The target was a DUF222 domain-containing protein from Geodermatophilaceae.

Target sequence: MTTLPADLLPEIDRRITAAHSALGTARTGFTEYPTGEALTECETAEATLNELLELRFALTRGVGGAHSRALARARAA

Starting nanobody, numbered sequentially along the chain: QVQLQESGGGLVQAGGSLRLSCAASGTTSNIRYMGWYRQAPGKERELVAGIFSDGFTNYADSVKGRFTISRDNAKNTVYLQMNSLKPEDTAVYYCAVFVRDPGDPSRITDYWGQGTQVTVSS

Folding the sequences together gives this model.
């Protein structure tokens, strides 16, 4: 059983907070200048946030291969 | 090819309420943002409230706490509930939808309603 390194969750949570803020900024940008590029920024920011949330879930609740992949992804980030 | 049908405008005394409706029909599957905009005489059009396809909403600072946007996805209809109306809310209100082009994802096409007058008397 691999325990979660103590320093990984704080870093992932920091990135989640930043991604949530970036999504808010992107949404404001689209509402002011509604272009395809601005919409893509919203979608990219949302995907980044969802990826980090998924990673956090796998790190804390995952078992076996899912946990190992999450740990590798967290360390590469 | 989106058609918009607006309703609900009118004359109301300050402090009153109105509810605007905007029904979208036609090719609605690629609508990514729906919103209400307003334009008073001599002023530029401004966003009042909008709702993204995932349900996230945003509001102009001047209407926060007084106006609420909502969406009925089954009817492709967006609503604007306007409470505690003030004379400065007097404007033509436009419904708009923003559609991502199916052939070119970098392009957004916007469709606009005809506008509905909201007049708030003191």
């Amino acid at each position: 059983m691999t325990t979660l390194p103590a320093d990984l969750l704080p870093e992932i949570d920091r990135r989640i907070t930043a991604a949530h803020s970036a999504l808010g900024t992107a949404r404001t940008g689209f509402t002011e200048y509604p272009t395809g590029e601005a919409l893509t920024e919203c979608e990219t920011a949302e995907a980044t946030l969802n990826e980090l949330l998924e990673l956090r879930f796998a790190l804390t609740r995952g078992v076996g291969g899912a946990h190992s992949r999450a740990l590798a992804r967290a360390r590469a980030a | 090819q989106v058609q918009l049908q607006e309703s609900g405008g009118g004359l109301v005394q300050a402090g009153g309420s109105l509810r605007l409706s905007c029904a979208a029909s036609g090719t609605t599957s690629n609508i990514r943002y729906m919103g209400w905009y307003r334009q008073a005489p001599g002023k530029e059009r401004e966003l009042v409230a909008g709702i993204f396809s995932d349900g996230f909403t945003n509001y102009a600072d001047s209407v926060k706490g007084r106006f609420t946007i909502s969406r009925d996805n089954a009817k492709n209809t967006v609503y604007l509930q306007m409470n505690s109306l003030k004379p400065e809310d007097t404007a033509v209100y436009y419904c708009a939808v923003f559609v991502r082009d199916p052939g070119d994802p970098s392009r957004i096409t916007d469709y606009w309603g005809q506008g509905t007058q909201v007049t708030v008397s003191s």

All structures here were computed, and every binding effect is a prediction drawn from them, not a measurement.

## Variant 1: Phe56Ile, Phe98Leu

In the starting binder, the first parent, Phe56 in CDR2 lay against target Arg27, and Phe98 in CDR3 against target Phe30 and Pro34. With both rings replaced by aliphatic side chains, predicted affinity decreased sharply. No reliable pose emerged, so lost aromatic packing was only a possible cause.

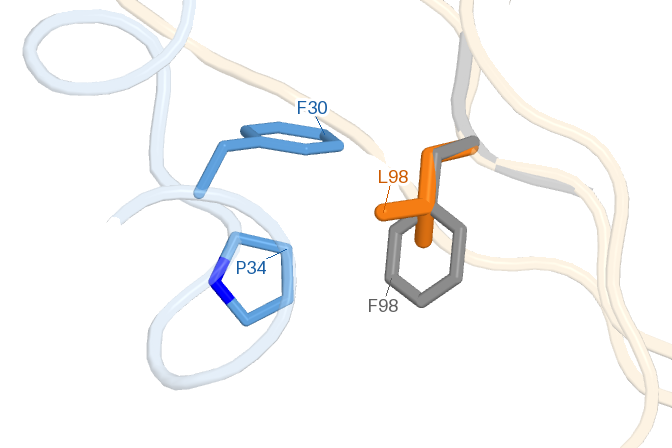
Phe98Leu laid onto the parent's pose, with the old side chain gray, the new one orange, and target Phe30 and Pro34 blue. Here and below, any dashes link polar atoms that lie close in one sampled model; some don't hold up in repeat predictions, and the text doesn't count them.

## Variant 2: Asn58Asp, Phe98Leu

Phe98Leu was next paired with a replacement of CDR2 Asn58, which grazed target Thr31. The pair made no appreciable difference to predicted binding, and the parent stayed.

In a shifted pose, Asp58 hydrogen-bonded to target Thr31, while Leu98 met target Phe30 and Leu39. Leucine was therefore tolerable at 98 in this setting. Either Phe56Ile had contributed to the earlier loss, or Asp58 compensated here.

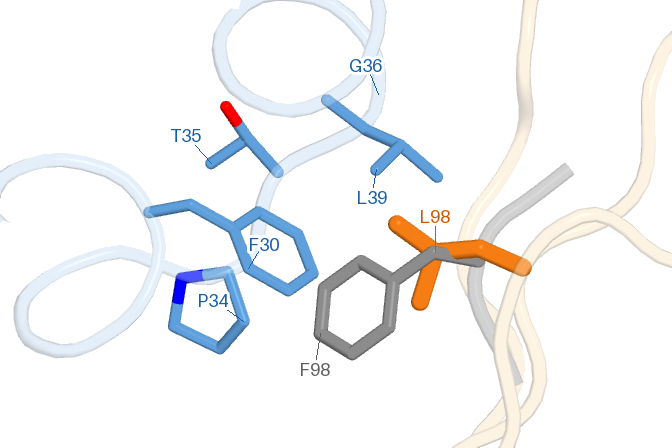
Phe98Leu near target Phe30, Pro34 and Leu39, with the parent laid onto the new pose.

## Variant 3: Tyr33Arg, Phe52Tyr

Binder Tyr33 in CDR1 and Phe52 in CDR2 both touched target Phe30 and Thr31, and Phe52 also reached target Arg27. Versus the parent, this variant was predicted to bind worse. It could not be placed with confidence. A charge beside the target's Phe30 ring may have been unfavorable, though neither replacement was isolated.

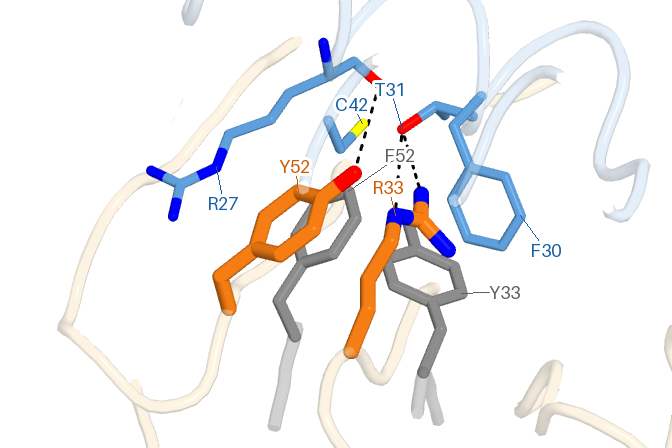
Phe52Tyr and Tyr33Arg beside target Arg27, Phe30, Thr31 and Cys42.

## Variant 4: Phe98Ala, Ser106Thr

Both replacements fell in CDR3, where Phe98 covered target Phe30 and Pro34 and Ser106 made a backbone-to-backbone hydrogen bond with target Gly36. The variant's computed affinity decreased. Its contacts were uncertain, but alanine would probably leave a gap where the ring had been.

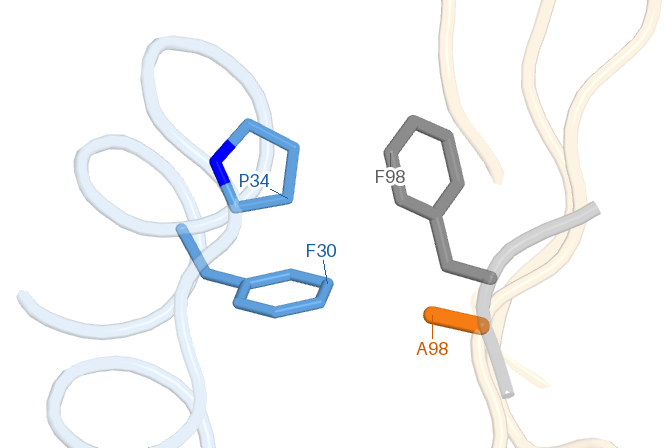
Phe98Ala beside target Phe30 and Pro34.

## Variant 5: Tyr33Asp, Ile108Val

Binder Tyr33 rested on target Phe30 and Thr31, and CDR3 Ile108 on target Thr35 and Gly36. Together the replacements weakened predicted binding. No dependable complex resulted. Both removed nonpolar surface, and aspartate added a charge that would be costly to bury.

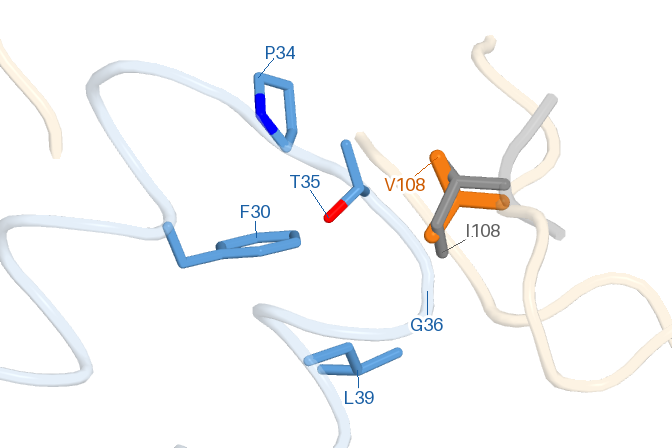
Ile108Val among target Phe30, Pro34, Thr35, Gly36 and Leu39.

## Variant 6: Tyr33Trp, Ser106Asp

This variant enlarged the binder ring touching target Phe30 and Thr31, and put an acid at the position whose backbone bonded to target Gly36. It was expected to bind worse than the parent. With the pose unresolved, crowding by tryptophan could not be distinguished from an effect of the charge.

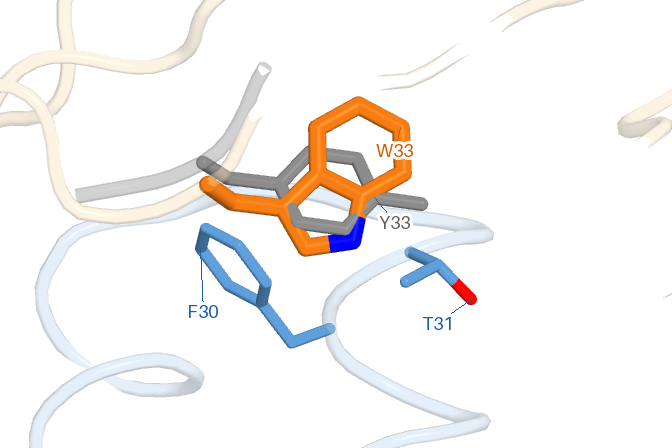
Tyr33Trp beside target Phe30 and Thr31.

## Variant 7: Phe52Thr, Ser106Asp

The same acid near target Gly36 accompanied a replacement of binder Phe52, which spanned target Arg27, Phe30 and Thr31. Predicted affinity decreased, and the binding geometry was again unclear. Threonine may have been too small for that patch, although Ser106Asp could have accounted for both this loss and the previous one.

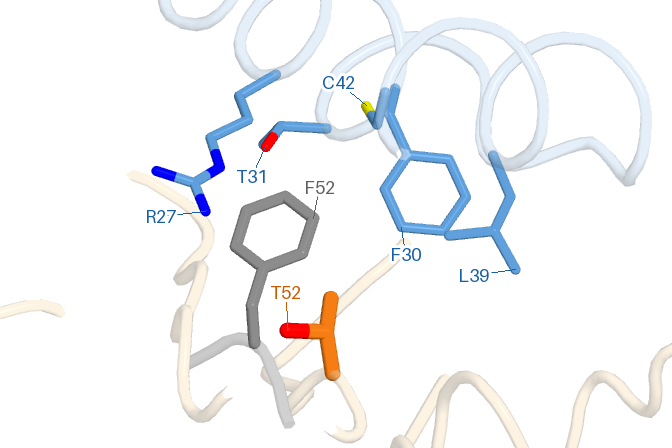
Phe52Thr facing target Arg27, Phe30, Thr31, Leu39 and Cys42.

## Variant 8: Phe56Lys, Ile108Leu

Binder Phe56 leaned on target Arg27, and Ile108 on target Thr35 and Gly36. These replacements left modelled binding about the same and were not kept.

Lys56 still lay along target Arg27 despite their like charges, while Leu108 retained the old contacts and added target Phe30 and Leu39. Both changes may have been harmless, or broader packing may have offset repulsion.

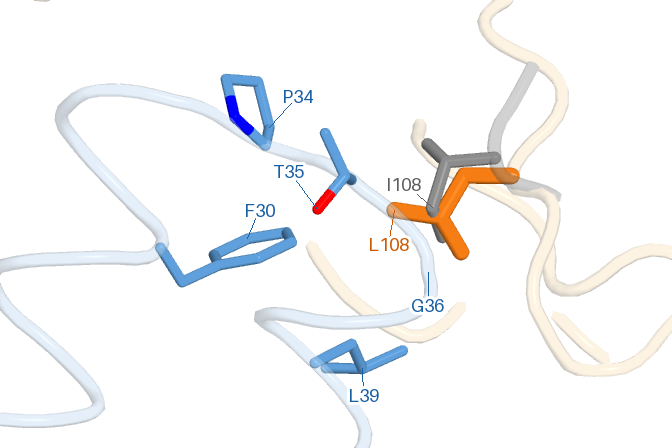
Ile108Leu among target Phe30, Pro34, Thr35, Gly36 and Leu39.

## Variant 9: Phe56Thr, Ser106Tyr

Threonine replaced the binder ring on target Arg27, and tyrosine replaced the serine whose backbone bonded to target Gly36. Versus the parent, the variant was predicted to bind far better, and it became the new parent.

Thr56 both touched and hydrogen-bonded to target Arg27, whereas Tyr106 only brushed target Thr40. The pose shifted, bringing binder Arg32, Tyr37 and Phe52 against target Glu43, Pro34 and Leu39, respectively. Binder Tyr33 and Phe52 left target Thr31, and binder Arg100 left target Leu39. The gain may have come from this reseating as much as from either new side chain.

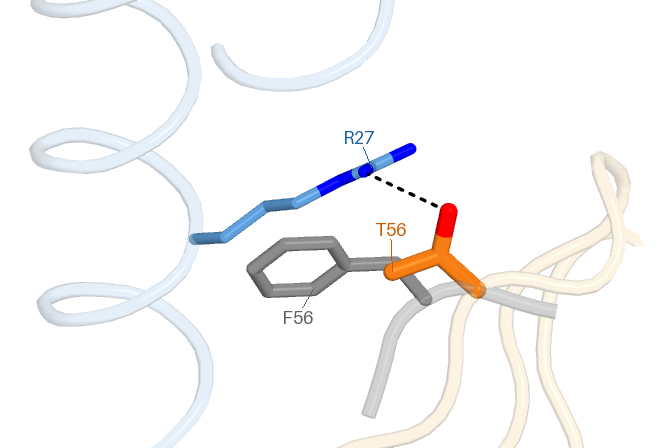
Phe56Thr beside target Arg27.

## Variant 10: Tyr33Ala, Asp54Gly

Binder Tyr33 now covered target Phe30 and Leu39. CDR2 Asp54 formed a salt bridge with target Arg27 but sat near the like-charged target Glu46. The variant's predicted affinity decreased greatly.

Ala33 reached only target Phe30, and Gly54 made no lasting contact. The pose moved, separating binder Tyr37 from target Pro34 among other changes. Losing both the ring and the salt bridge probably outweighed the packing gained by binder Arg32 and Phe52.

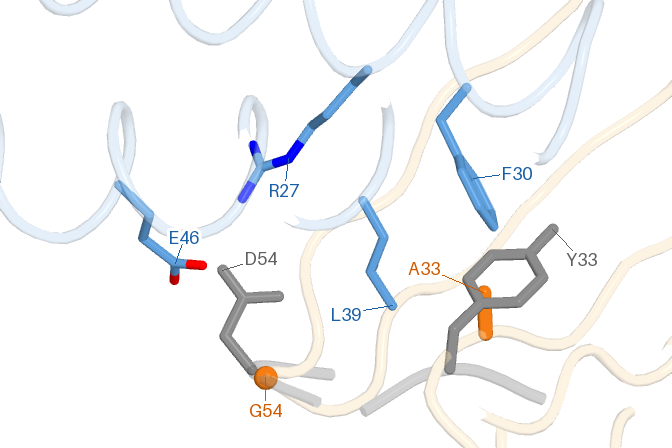
Tyr33Ala and Asp54Gly with target Arg27, Phe30, Leu39 and Glu46.

## Variant 11: Arg32Lys, Phe52Trp, Thr56Glu, Phe98Leu

In the parent, CDR1 Arg32 formed a salt bridge with target Glu43, Phe52 touched target Arg27, Phe30 and Leu39, and Thr56 bonded to target Arg27. Binder Phe98 nestled among target Phe30, Pro34, Thr35, Gly36 and Leu39. The four replacements made predicted binding worse.

In an altered pose, Lys32 scarcely reached target Glu43, Glu56 hydrogen-bonded to target His20, and Trp52 lost target Leu39. Leu98 kept only target Phe30 and Pro34. The missing salt bridge and thinner packing were plausible causes, but could not be separated.

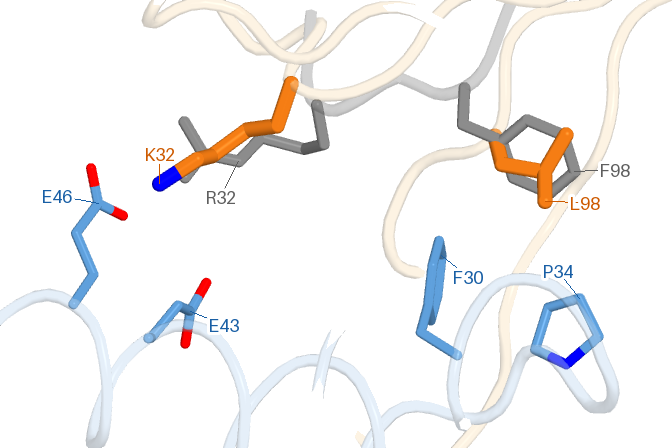
Phe98Leu and Arg32Lys near target Phe30, Pro34, Glu43 and Glu46, with the parent laid onto the new pose.

## Variant 12: Tyr33Phe, Asn58Phe

Binder Tyr33 lay on target Phe30 and Leu39, and Asn58 hydrogen-bonded to target Thr31. Against the parent, the variant was computed to bind far worse.

Phe33 preserved the ring contacts, while Phe58 touched target Thr31 without the hydrogen bond. That lost bond, the bulk at 58 or the missing hydroxyl at 33 may have mattered, but the contacts did not explain so large a drop.

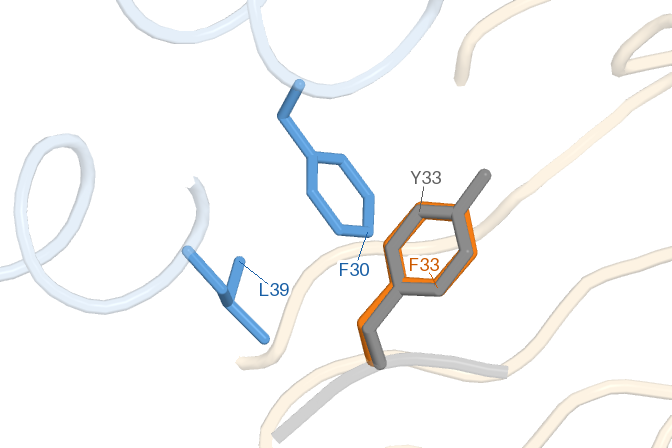
Tyr33Phe beside target Phe30 and Leu39.

## Variant 13: Phe52Gln, Thr56Ala

Binder Phe52 bridged target Arg27, Phe30 and Leu39, and Thr56 hydrogen-bonded to that arginine. Modelled affinity fell steeply. No trustworthy pose was found. Removing a ring and a hydroxyl together probably loosened the hold of CDR2 around target Arg27.

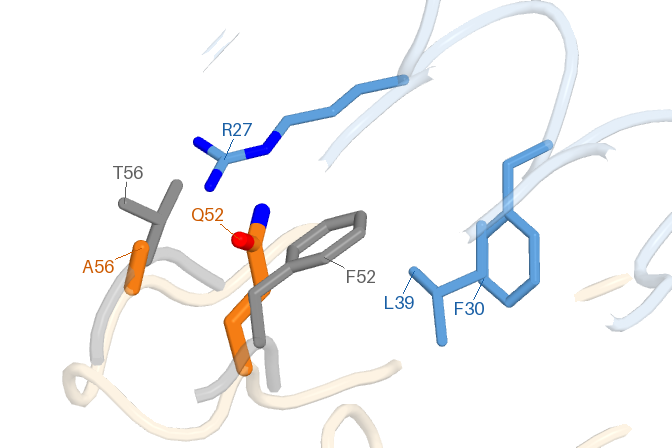
Phe52Gln and Thr56Ala laid onto the parent's pose, near target Arg27, Phe30 and Leu39.

## Variant 14: Phe52Tyr, Thr56Phe

Here the binder ring on target Arg27, Phe30 and Leu39 gained a hydroxyl, and the threonine bonded to target Arg27 reverted to phenylalanine. The pair improved predicted binding, and this variant became the parent.

Tyr52 kept the same partners, and Phe56 rested against target Arg27 with no hydrogen bond. Aromatic rings can interact favorably with arginine, but the contacts gave no clear reason for the gain. The result suggested that Thr56 was dispensable, and that Tyr33Arg had been the likelier liability in variant 3.

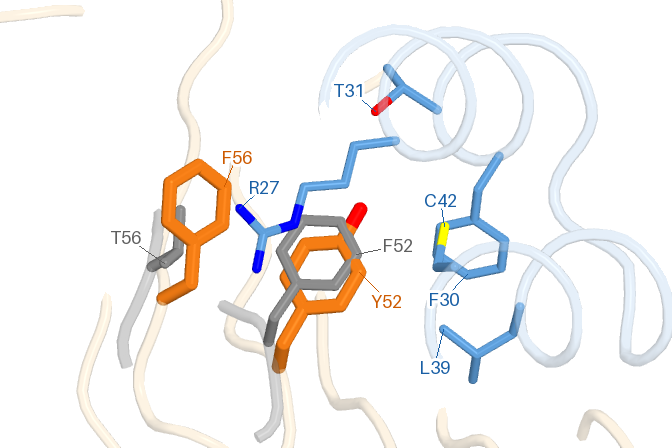
Phe52Tyr and Thr56Phe with target Arg27, Phe30, Thr31, Leu39 and Cys42.

## Variant 15: Ser53Arg, Asp54Ser, Thr57Ile, Asn58Glu

In the parent's CDR2, Ser53 skimmed target Glu43, Thr57 had no stable partner, and Asn58 bonded to target Thr31. Binder Asp54 paired with target Arg27 while pressing against target Glu46. The variant was predicted to bind better than the parent, and all four replacements were carried forward.

Ser54 hydrogen-bonded to target Glu46, Glu58 lay against target Arg27, and binder Tyr52 gained target Cys42. Arg53 still only skimmed target Glu43, and Ile57 made no consistent contact. Exchanging repulsion between acids for a hydrogen bond was a plausible benefit, even at the cost of a salt bridge, but Asp54Ser was not tested alone.

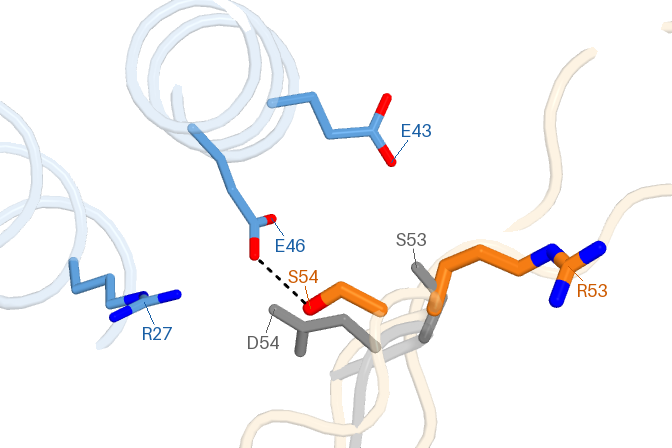
Asp54Ser and Ser53Arg near target Arg27, Glu43 and Glu46.

## Variant 16: Phe56Gln, Ile108Asp

Binder Phe56 touched target Arg27, and Ile108 touched target Gly36 and Leu39. Predicted affinity decreased greatly, and the variant had no well-defined pose. Because position 56 had accepted polar residues before, a charge beside the target's nonpolar Leu39 was the stronger suspect.

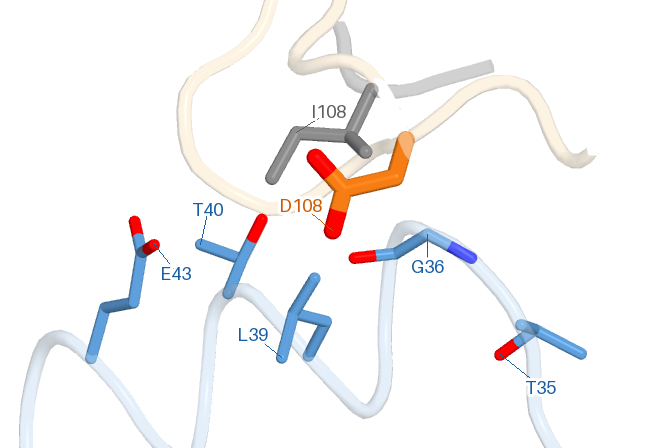
Ile108Asp laid onto the parent's pose, near target Thr35, Gly36, Leu39, Thr40 and Glu43.

## Variant 17: Phe56Glu, Phe98Thr

Binder Phe56 lay on target Arg27, while Phe98 covered target Phe30, Leu39 and the stretch from Pro34 to Gly36. Replacing both made computed binding much weaker. The new contacts could not be established. Threonine probably covered too little of that surface, although Glu56 had also appeared in an earlier loss.

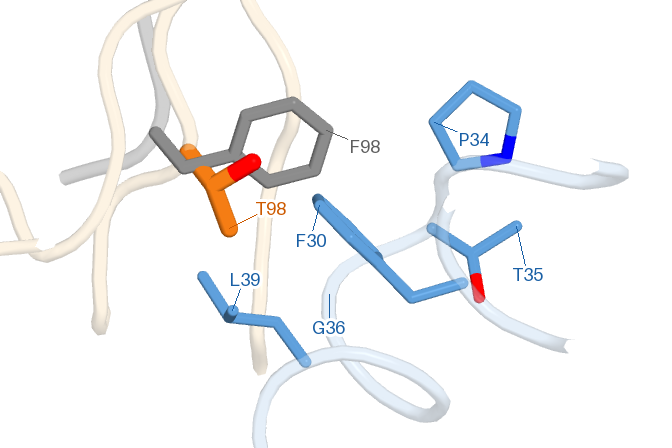
Phe98Thr laid onto the parent's pose, among target Phe30, Pro34, Thr35, Gly36 and Leu39.

## Variant 18: Tyr52Asn, Phe98Leu

Binder Tyr52 and Phe98 both touched target Phe30 and Leu39, with Tyr52 extending to target Arg27 and Cys42. Versus the parent, the variant was expected to bind far worse. Its placement was uncertain. Leu98 had been tolerated once, in a different background, so losing the ring at 52, or both rings together, was the likelier cause.

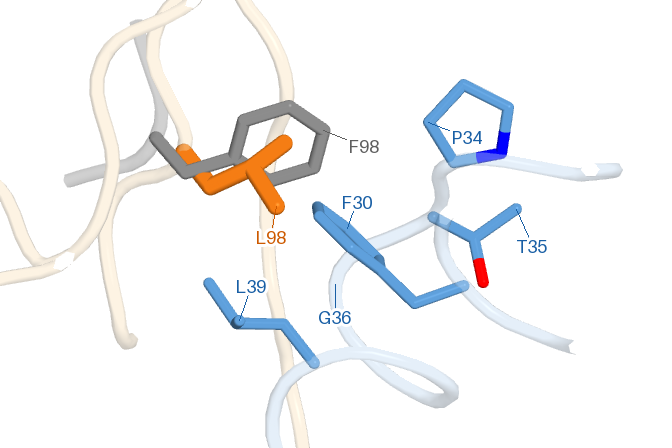
Phe98Leu laid onto the parent's pose, among target Phe30, Pro34, Thr35, Gly36 and Leu39.

## Variant 19: Tyr52Leu, Ile108Asn

Binder Tyr52 contacted target Arg27, Phe30, Leu39 and Cys42, and Ile108 contacted target Gly36 and Leu39. Predicted affinity dropped sharply. No convincing complex emerged, but both replacements plausibly reduced the nonpolar cover over target Leu39.

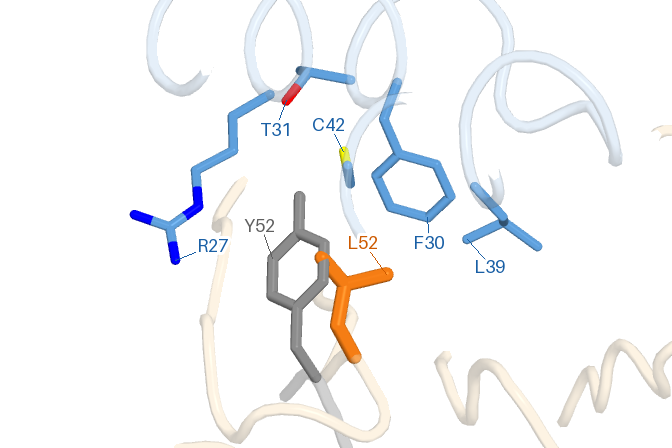
Tyr52Leu facing target Arg27, Phe30, Thr31, Leu39 and Cys42.

## The best design and what the target favored

Variant 15 was the best design, with a confidently modelled interface and far better predicted binding than the start. It carried Phe52Tyr, Ser53Arg, Asp54Ser, Thr57Ile, Asn58Glu and Ser106Tyr, with position 56 back at phenylalanine.

Final sequence: QVQLQESGGGLVQAGGSLRLSCAASGTTSNIRYMGWYRQAPGKERELVAGIYRSGFIEYADSVKGRFTISRDNAKNTVYLQMNSLKPEDTAVYYCAVFVRDPGDPYRITDYWGQGTQVTVSS

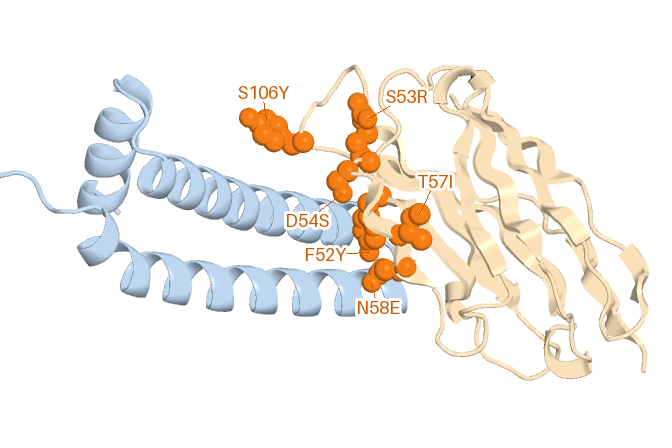
The final complex, with the target pale blue, the binder pale orange and side chains that differ from the start as orange spheres.

The predictions favored an aromatic core over target Phe30 and Leu39, supplied by binder Tyr33, Tyr52 (or phenylalanine) and Phe98, with isoleucine or leucine at 108. The framework extended this surface, with binder Tyr37 and Trp112 against target Pro34 and binder Leu47 against target Thr31. Binder Tyr37 also hydrogen-bonded to that threonine's backbone.

Around the core, the favored design answered the target's charges. Binder Arg32 and Arg100 formed salt bridges with target Glu43, neutral Ser54 bonded to target Glu46, and Phe56 and Glu58 lay against target Arg27. Position 56 also accepted threonine or lysine in some combinations. Binder Tyr106 arrived with the largest predicted gain and seemed worth keeping, though it made little direct contact.

The predictions argued against replacing binder Tyr33, even with another aromatic residue, and against removing the ring at 52, putting a small residue at 98 or making 108 polar. Every variant combined replacements, so these preferences remained inferences from recurring patterns.